# Side-chain replacements in a minibinder against a winged helix-turn-helix protein

The target was a winged helix-turn-helix domain-containing protein from Solirubrobacterales.

Target sequence: MLKGQDIVVLVQLLSAPLGWTMRELGEGLGLAPGPVHRSLARLADSGLYDAGRRRVIAGAAEEFLIHGLRYVFPARPQGEVRGVPTAWAAAPLRELLASSDPLPPVWPAPDGTVRGLALEPLHPAALLAARADPLTGERLALLDALRAGDPRTRGVAADQLRKRLDPTPVSPA

Starting binder sequence: SERERAERQLRYMERALAEAERLASPEDDDELDQLDYIESAALVLLVMGDYEGVPPKFKIFRKKYRAFMEKLRAR

Co-folded model of the target and the binder:
């Protein structure tokens, strides 16, 4: 059964350099190699990760994240808190969708400066991952928009996510 | 206030550590994942709460957290 941790690991894999190790993959996530290994096993069992080729199965990931994620990991912004903007309040959707919401969706965070409605991250590792790499942060925010957004928001988020699901080209040299 | 916020975070971290201690001998993958979740949540609080002027209580908690994790992983 997929866990929220596994989705964060899946996103991390999209930026992983050729020859990555469990330790390196967990870097920026705050995850030890054991948890990373268990996530990869669940992702492989779910048909999202190819253990033999050590890479994300791109077509399956696109299908699941855009169309399936919100049914397995739904989110409703609720409760006023300070945090880090996510979903339609973060890049790239922040620049693409007009919003006058006085309380945007945020991940609750100790150093958060934005008042908003709490959106539960897929896993606490999402906060560290987004802080470590802006592209990972964009991908995670798009996933949150797919989890919590209305149909128009989800449509824009899907388009933007497709552009970001093609991993950095694997260098054969 | 900033002090009240830090004290709430510390209390949350102390409860998280106590729950992790109850799970120190996990029996299946779900309990392992719950322990991993608690560790990740605590790490977020330590990393994102580590700023100039951080209350001394976080420093004390860092020692407790590190001691617990060393004990758990040494098993």
């Amino acid at each position: 059964m997929l866990k929220g941790q596994d989705i964060v690991v899946l996103v991390q894999l999209l930026s992983a350099p050729l020859g990555w190790t469990m330790r390196e993959l967990g870097e920026g996530l705050g995850l030890a190699p054991g948890p990373v290994h268990r996530s990869l096993a669940r992702l492989a069992d779910s048909g999202l990760y190819d253990a033999g080729r050590r890479r994300v199965i791109a077509g399956a990931a696109e299908e699941f994240l855009i169309h399936g994620l919100r049914y397995v990991f739904p989110a409703r912004p609720q409760g006023e808190v300070r945090g880090v903007p996510t979903a339609w309040a973060a890049a790239p959707l922040r620049e693409l969708l007009a919003s006058s919401d006085p309380l945007p969706p945020v991940w609750p965070a100790p150093d958060g400066t934005v008042r908003g409605l709490a959106l539960e991250p897929l896993h606490p590792a999402a906060l560290l991952a987004a802080r470590a790499d802006p592209l990972t942060g964009e991908r995670l925010a798009l996933l949150d928009a797919l989890r919590a957004g209305d149909p128009r928001t989800r449509g824009v988020a899907a388009d933007q996510l497709r552009k970001r699901l093609d991993p950095t080209p694997v260098s054969p040299a | 206030s900033e002090r009240e916020r830090a004290e709430r975070q510390l209390r949350y971290m102390e409860r998280a550590l106590a729950e992790a201690e109850r799970l120190a001998s996990p029996e299946d993958d779900d309990e392992l994942d719950q322990l991993d979740y608690i560790e990740s949540a605590a790490l977020v609080l330590l990393v994102m709460g580590d700023y100039e002027g951080v209350p001394p209580k976080f420093k004390i908690f860092r020692k407790k957290y590190r001691a617990f994790m060393e004990k758990l992983r040494a098993r």

All structures and binding outcomes described here were computed, not measured.

## Asp36→Glu/Tyr37→Lys

The first step replaced two residues in the binder's second helix. Their original contacts were unknown, since the starting design had no reliable placement on the target. The modelled interface improved greatly, and the variant became the baseline. Glu36 lay against target Pro35 and hydrogen-bonded to His123, while Lys37 formed a salt bridge with target Glu120 and rested on Pro124. These long, charged side chains may together have fixed the helix in position.

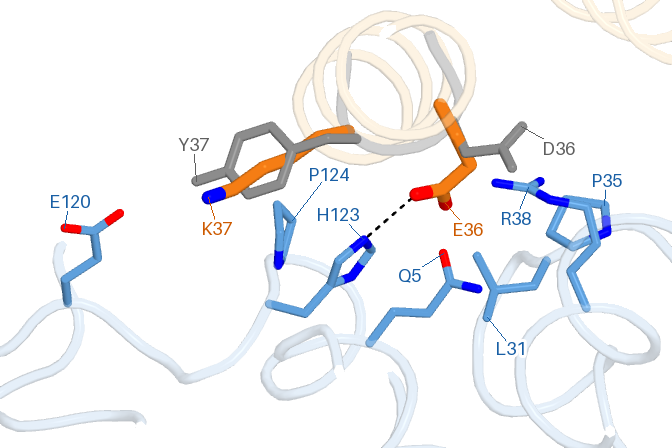
Asp36→Glu/Tyr37→Lys near target Pro35, Glu120, His123 and Pro124, with old side chains gray, new ones orange and target residues blue. In every panel, a dashed line is a polar contact in that particular model; some don't hold up in repeat predictions, and the text doesn't count them.

## Met48→Asp

Binder Met48 packed against target Ala109, Pro110, Asp111 and Leu127. With aspartate there, the modelled interface deteriorated sharply, and no dependable binding mode remained. A carboxylate was probably ill suited to a largely nonpolar patch that already held an acid, Asp111.

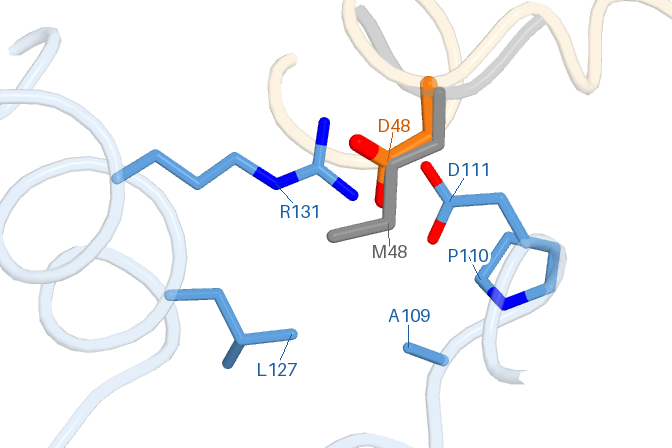
Met48→Asp, overlaid on the baseline pose, near target Pro110, Asp111 and Leu127.

## Asp30→Glu/Leu32→Trp/Leu43→Gln/Met48→Ile

In the baseline, Asp30 paired with target Lys3, Leu32 touched Arg38, Leu43 covered Gly30 and Leu128, and Met48 occupied its patch. A large deterioration of the modelled interface followed. Glu30 found no stable partner, Trp32 and Gln43 only grazed the target, and Ile48 kept just Pro110 and Asp111. Binder Asp29 also exchanged target Arg42 for Lys3. The losses were too dispersed to blame on one replacement.

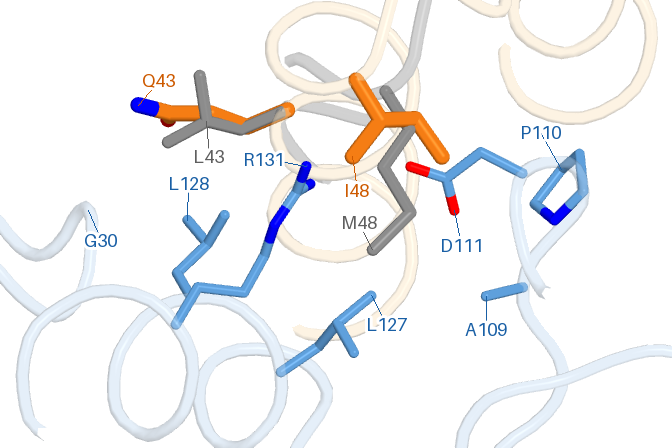
Met48→Ile/Leu43→Gln near target Gly30, Pro110, Asp111, Leu127 and Leu128.

## Val44→Ala/Asp50→Tyr

Binder Val44 sat against target Pro124, Leu127 and Leu128, and Asp50, in the following loop, touched Pro110. The modelled interface deteriorated severely, leaving the binder's position uncertain. Alanine may have underfilled the hydrophobic site, or tyrosine may have crowded the loop.

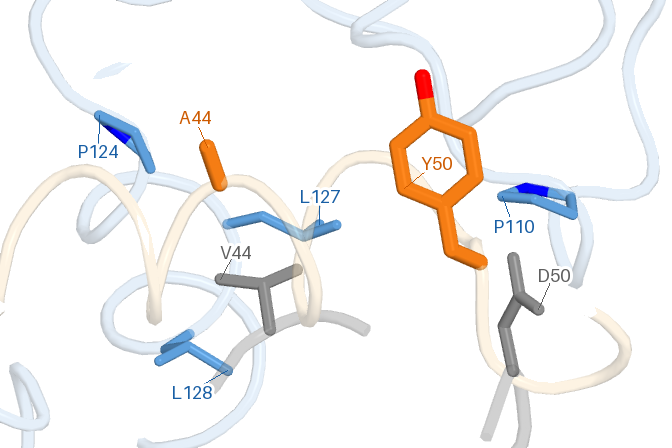
Asp50→Tyr/Val44→Ala near target Pro110, Pro124, Leu127 and Leu128.

## Ser40→Arg

The binder's small Ser40 lay against target Pro124. This single replacement made the modelled interface deteriorate drastically, and the complex could no longer be placed reliably. There was probably too little room for a long, charged side chain.

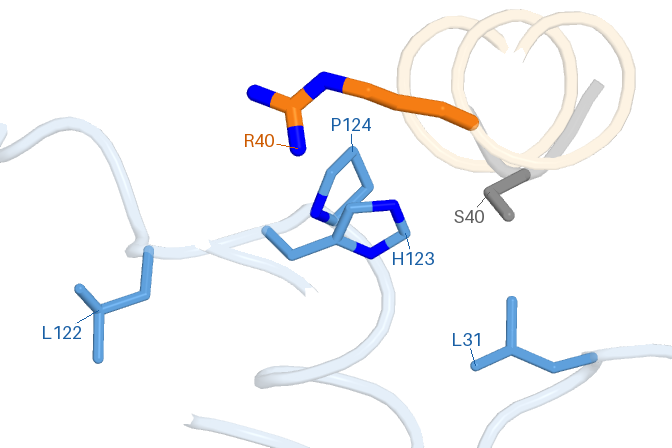
Ser40→Arg near target Leu31, His123 and Pro124.

## Asp29→Tyr/Val44→Ile

Binder Asp29 formed salt bridges with target Arg38 and Arg42, while Val44 met Pro124 and the two leucines. Here the modelled interface deteriorated greatly, with no credible docking. Tyrosine removed a charge and isoleucine added bulk at a possibly snug site, so either could have been responsible.

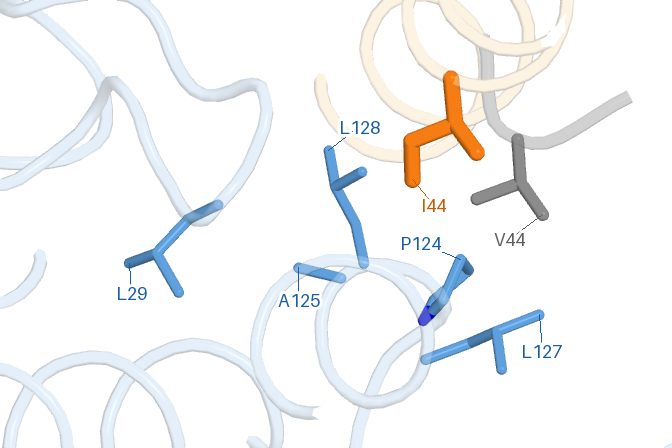
Val44→Ile near target Pro124, Leu127 and Leu128.

## Asp29→Leu/Leu43→Ala

This step altered the same arginine-bound aspartate, along with Leu43, the binder's contact with target Gly30 and Leu128. The modelled interface deteriorated heavily and lost its defined geometry. Leucine could not form salt bridges, and alanine presumably covered less nonpolar surface, but the two effects could not be separated.

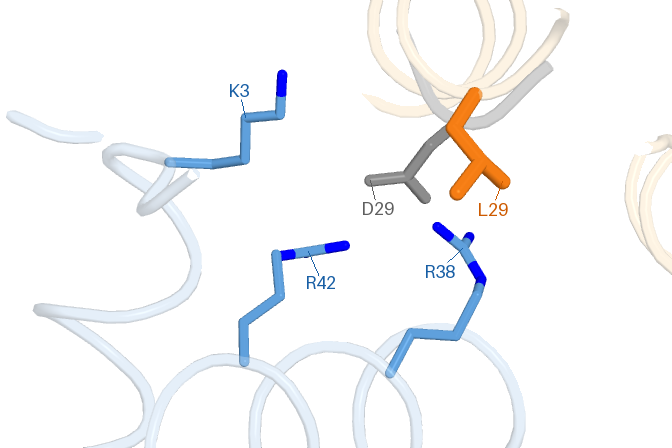
Asp29→Leu near target Lys3, Arg38 and Arg42.

## Leu32→Ile/Leu43→Arg

These binder leucines packed on target Arg38 and on Gly30 and Leu128, respectively. Replacing both caused the modelled interface to deteriorate. Ile32 scarcely reached Arg38, and Arg43 hydrogen-bonded to the Gly30 backbone but left Leu128. The new bond, even with an added salt bridge from binder Asp29 to target Lys3, apparently did not repay the lost packing.

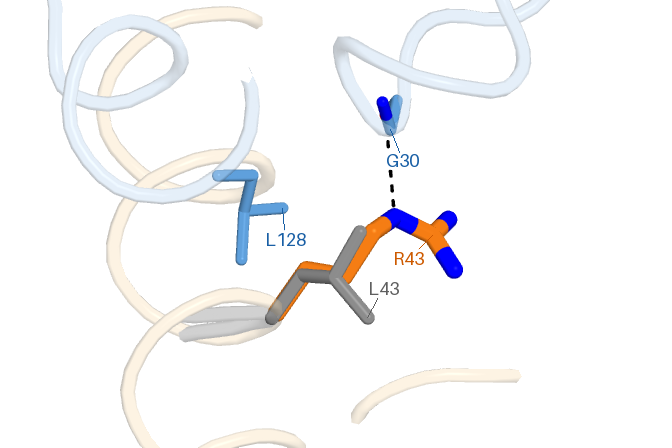
Leu43→Arg near target Gly30 and Leu128.

## Val47→Arg

Binder Val47 touched target Leu128. With arginine in its place the modelled interface improved, and this design became the baseline. Arg47 retained the contact, plausibly through its aliphatic stem, and binder Asp29 gained a salt bridge to target Lys3. That bridge had also appeared in poorer variants, so the contacts did not fully explain the gain.

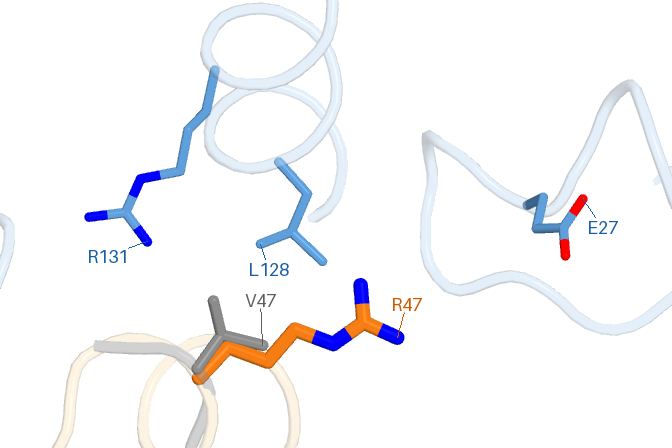
Val47→Arg near target Glu27, Leu128 and Arg131.

## Asp29→Gln/Met48→Leu

Binder Asp29 now paired with target Lys3, Arg38 and Arg42, and Met48 spanned Pro110, Asp111, Leu127 and Arg131. The modelled interface deteriorated substantially. Gln29 made only a hydrogen bond to Lys3, and Leu48 kept only Pro110 and Arg131. Although binder Glu36 gained contact with target His123, binder Glu21, Asp30 and Leu32 each lost a partner, suggesting a wider loosening.

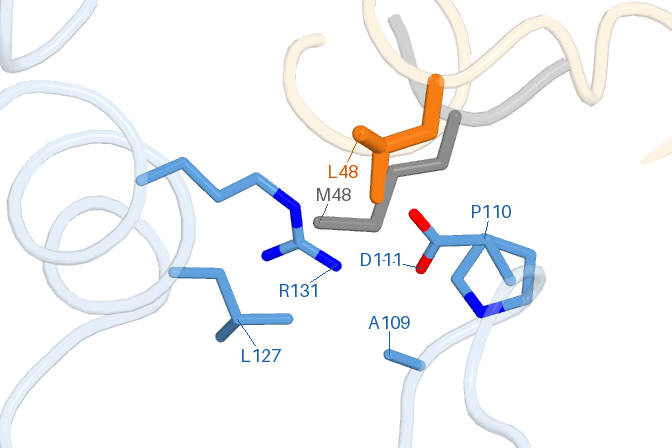
Met48→Leu near target Pro110, Asp111, Leu127 and Arg131.

## Glu36→Ser/Ser40→Val/Leu45→His/Lys63→Arg

Before this step, binder Glu36 touched target Pro35 and paired with Arg38, Ser40 met Pro124, Leu45 met Pro110, and Lys63 had no lasting target contact. The modelled interface improved, and all four replacements entered the baseline.

Ser36 and His45 kept their proline contacts, Arg63 remained uninvolved, and Val40 spread across target His123, Pro124 and Ala125. Binder Asp33 gained salt bridges to target Arg38 and Arg42, whereas Asp29 lost those to Lys3 and Arg38. Compact valine may have filled a space too small for arginine, though no replacement could be credited alone.

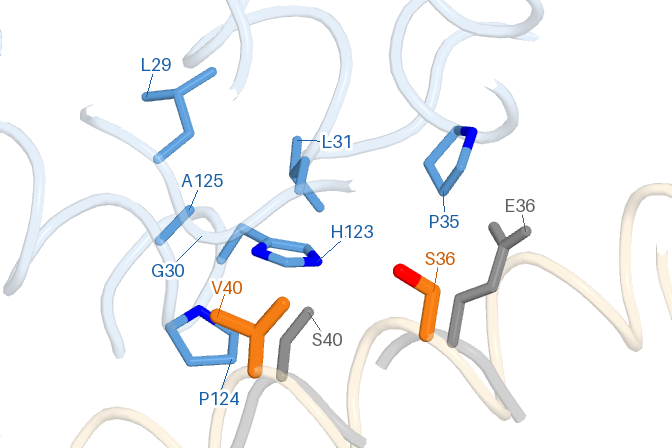
Ser40→Val/Glu36→Ser near target Pro35, His123, Pro124 and Ala125.

## Leu32→Ile/Val44→Ser/Met48→Ile/Asp50→Glu

Binder Leu32 touched target Arg38, Val44 met Pro124, Leu127 and Leu128, and Met48 and Asp50 lay around Pro110. The modelled interface deteriorated markedly. The binder shifted, Ile32 disengaged, Ser44 and Glu50 made only faint contact, and Ile48 lost Leu127 and Arg131. Binder Asp33 also lost both arginine salt bridges. Weaker hydrophobic packing may have let the helix slip.

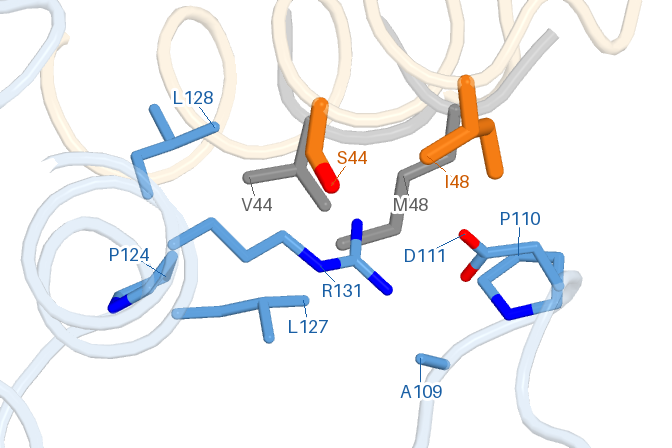
Met48→Ile/Val44→Ser near target Pro110, Pro124, Leu127 and Leu128.

## Glu21→Arg/Asp33→Gly

Glu21, in the binder's first helix, paired with target Arg38, while Asp33 paired with Arg38 and Arg42 and touched Lys3. The modelled interface deteriorated steeply, and no trustworthy arrangement emerged. Removing two acids and adding a positive charge probably disfavored this basic patch, and glycine may also have destabilized the helix.

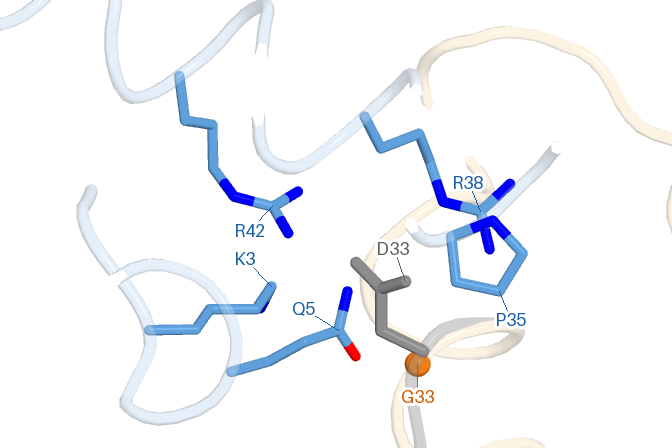
Asp33→Gly, overlaid on the baseline pose, near target Lys3, Arg38 and Arg42.

## Asp29→Glu

In this baseline, binder Asp29 merely packed against target Arg38. Lengthening it left the modelled interface essentially unchanged, and the baseline was retained. Glu29 added a salt bridge to target Arg42, and binder Asp33 gained one to Lys3. Further ion pairs perhaps added little where acids already met the patch.

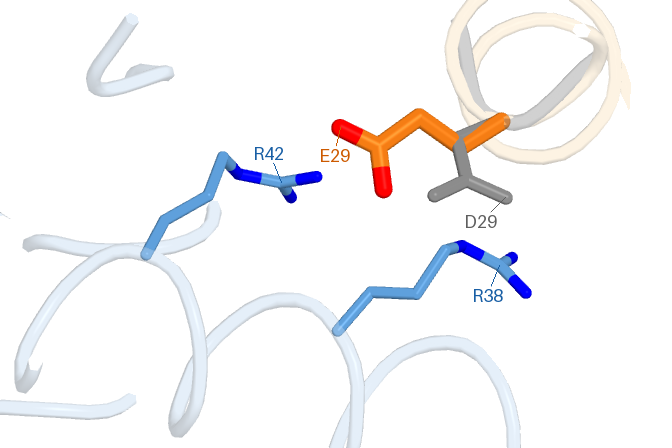
Asp29→Glu near target Arg38 and Arg42.

## Leu32→Glu/Asp33→Ala

Both binder residues touched target Arg38, and Asp33 also supplied salt bridges to it and Arg42. The result was a large deterioration of the modelled interface, with no settled placement. An acid at position 32 apparently could not stand in for one at 33, although losing the leucine may also have mattered.

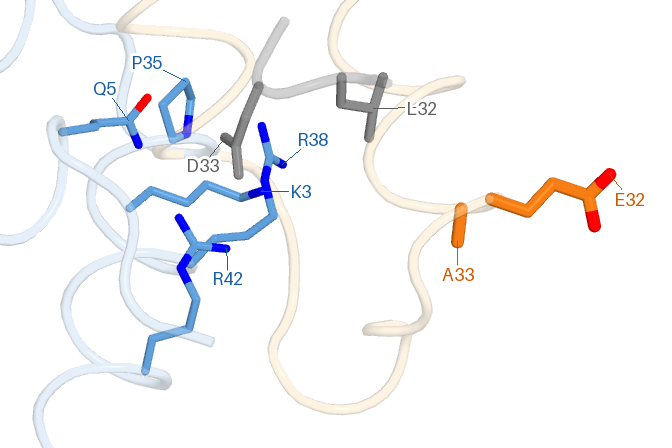
Asp33→Ala/Leu32→Glu, overlaid on the baseline pose, near target Lys3, Arg38 and Arg42.

## Asp29→Trp/Lys37→Ser

Binder Asp29 lay against target Arg38, and Lys37 against His123 and Pro124. The modelled interface held roughly steady, so the baseline stood. Trp29 packed on target His37, Arg38 and Ala41, and Ser37 hydrogen-bonded to His123 but left Pro124. Either both positions were permissive by this stage, or a gain offset a loss.

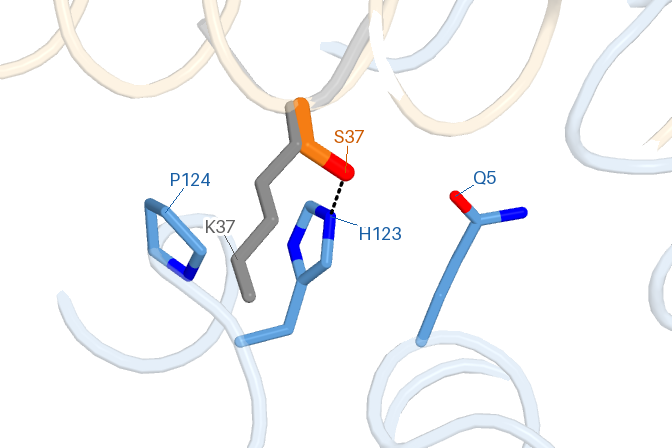
Lys37→Ser near target Gln5, His123 and Pro124.

## Met48→Ala/Glu52→Arg/Phe68→Val/Leu72→Val

Of these binder residues, only Met48 consistently touched the target, at Pro110, Asp111, Leu127 and Arg131. There was little change in the modelled interface, and the variant was not adopted. Ala48 kept Pro110 and Asp111, and the three third-helix positions remained uninvolved. Methionine's reach thus seemed dispensable here, suggesting that aspartate's earlier cost came from charge more than size.

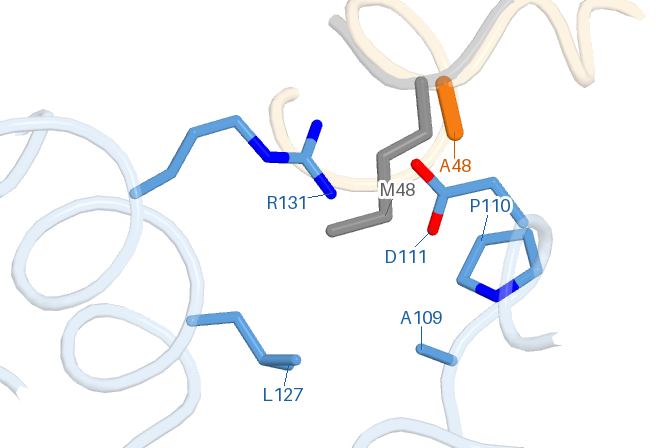
Met48→Ala near target Pro110, Asp111, Leu127 and Arg131.

## Asp29→Ala/Asp33→Glu

Binder Asp29 touched target Arg38, while Asp33 bridged Arg38 and Arg42. The modelled interface neither improved nor deteriorated appreciably, and the baseline was kept. Ala29 made only marginal contact, but Glu33 preserved both salt bridges, suggesting that charge mattered more than length at position 33.

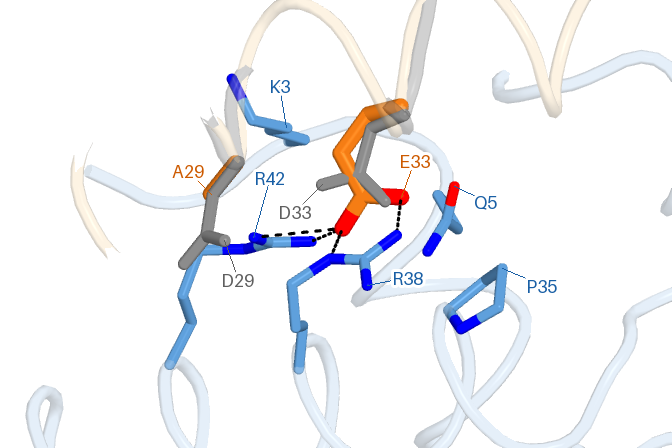
Asp33→Glu/Asp29→Ala near target Lys3, Arg38 and Arg42.

## The final design and the target's preferences

The best design carried Asp36→Ser/Tyr37→Lys/Ser40→Val/Leu45→His/Val47→Arg/Lys63→Arg. Its modelled interface was confidently defined and greatly improved over the start.

Final binder sequence: SERERAERQLRYMERALAEAERLASPEDDDELDQLSKIEVAALVHLRMGDYEGVPPKFKIFRRKYRAFMEKLRAR

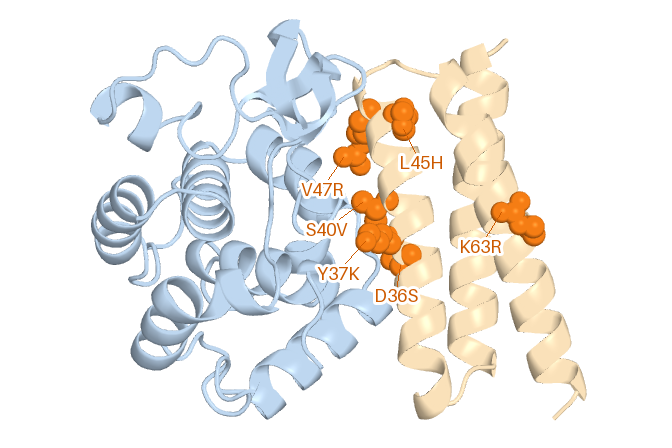
The final complex, with the target pale blue, the binder pale orange and side chains differing from the start shown as orange spheres.

The predictions favored a binder whose second helix joined two target surfaces. At the basic patch of Lys3, Arg38 and Arg42, they favored aspartate or glutamate at binder position 33, supported by Glu21, Asp30 and the packing of Leu32. Position 29 accepted varied side chains once Asp33 held the arginines.

Along target Gly30 and His123 to Leu128, the predictions favored compact Val40 and Val44, with Leu43 beside them and arginine over valine at 47. Near target Pro110, where binder His45 and Asp50 also made contact, position 48 accommodated methionine or alanine.

The clearest features to avoid were arginine at binder position 40 and aspartate at 48, each highly damaging on its own in the models. Every variant that changed Leu32, Leu43 or Val44, or removed the acid at 33, also fared worse, although always in combination with other replacements.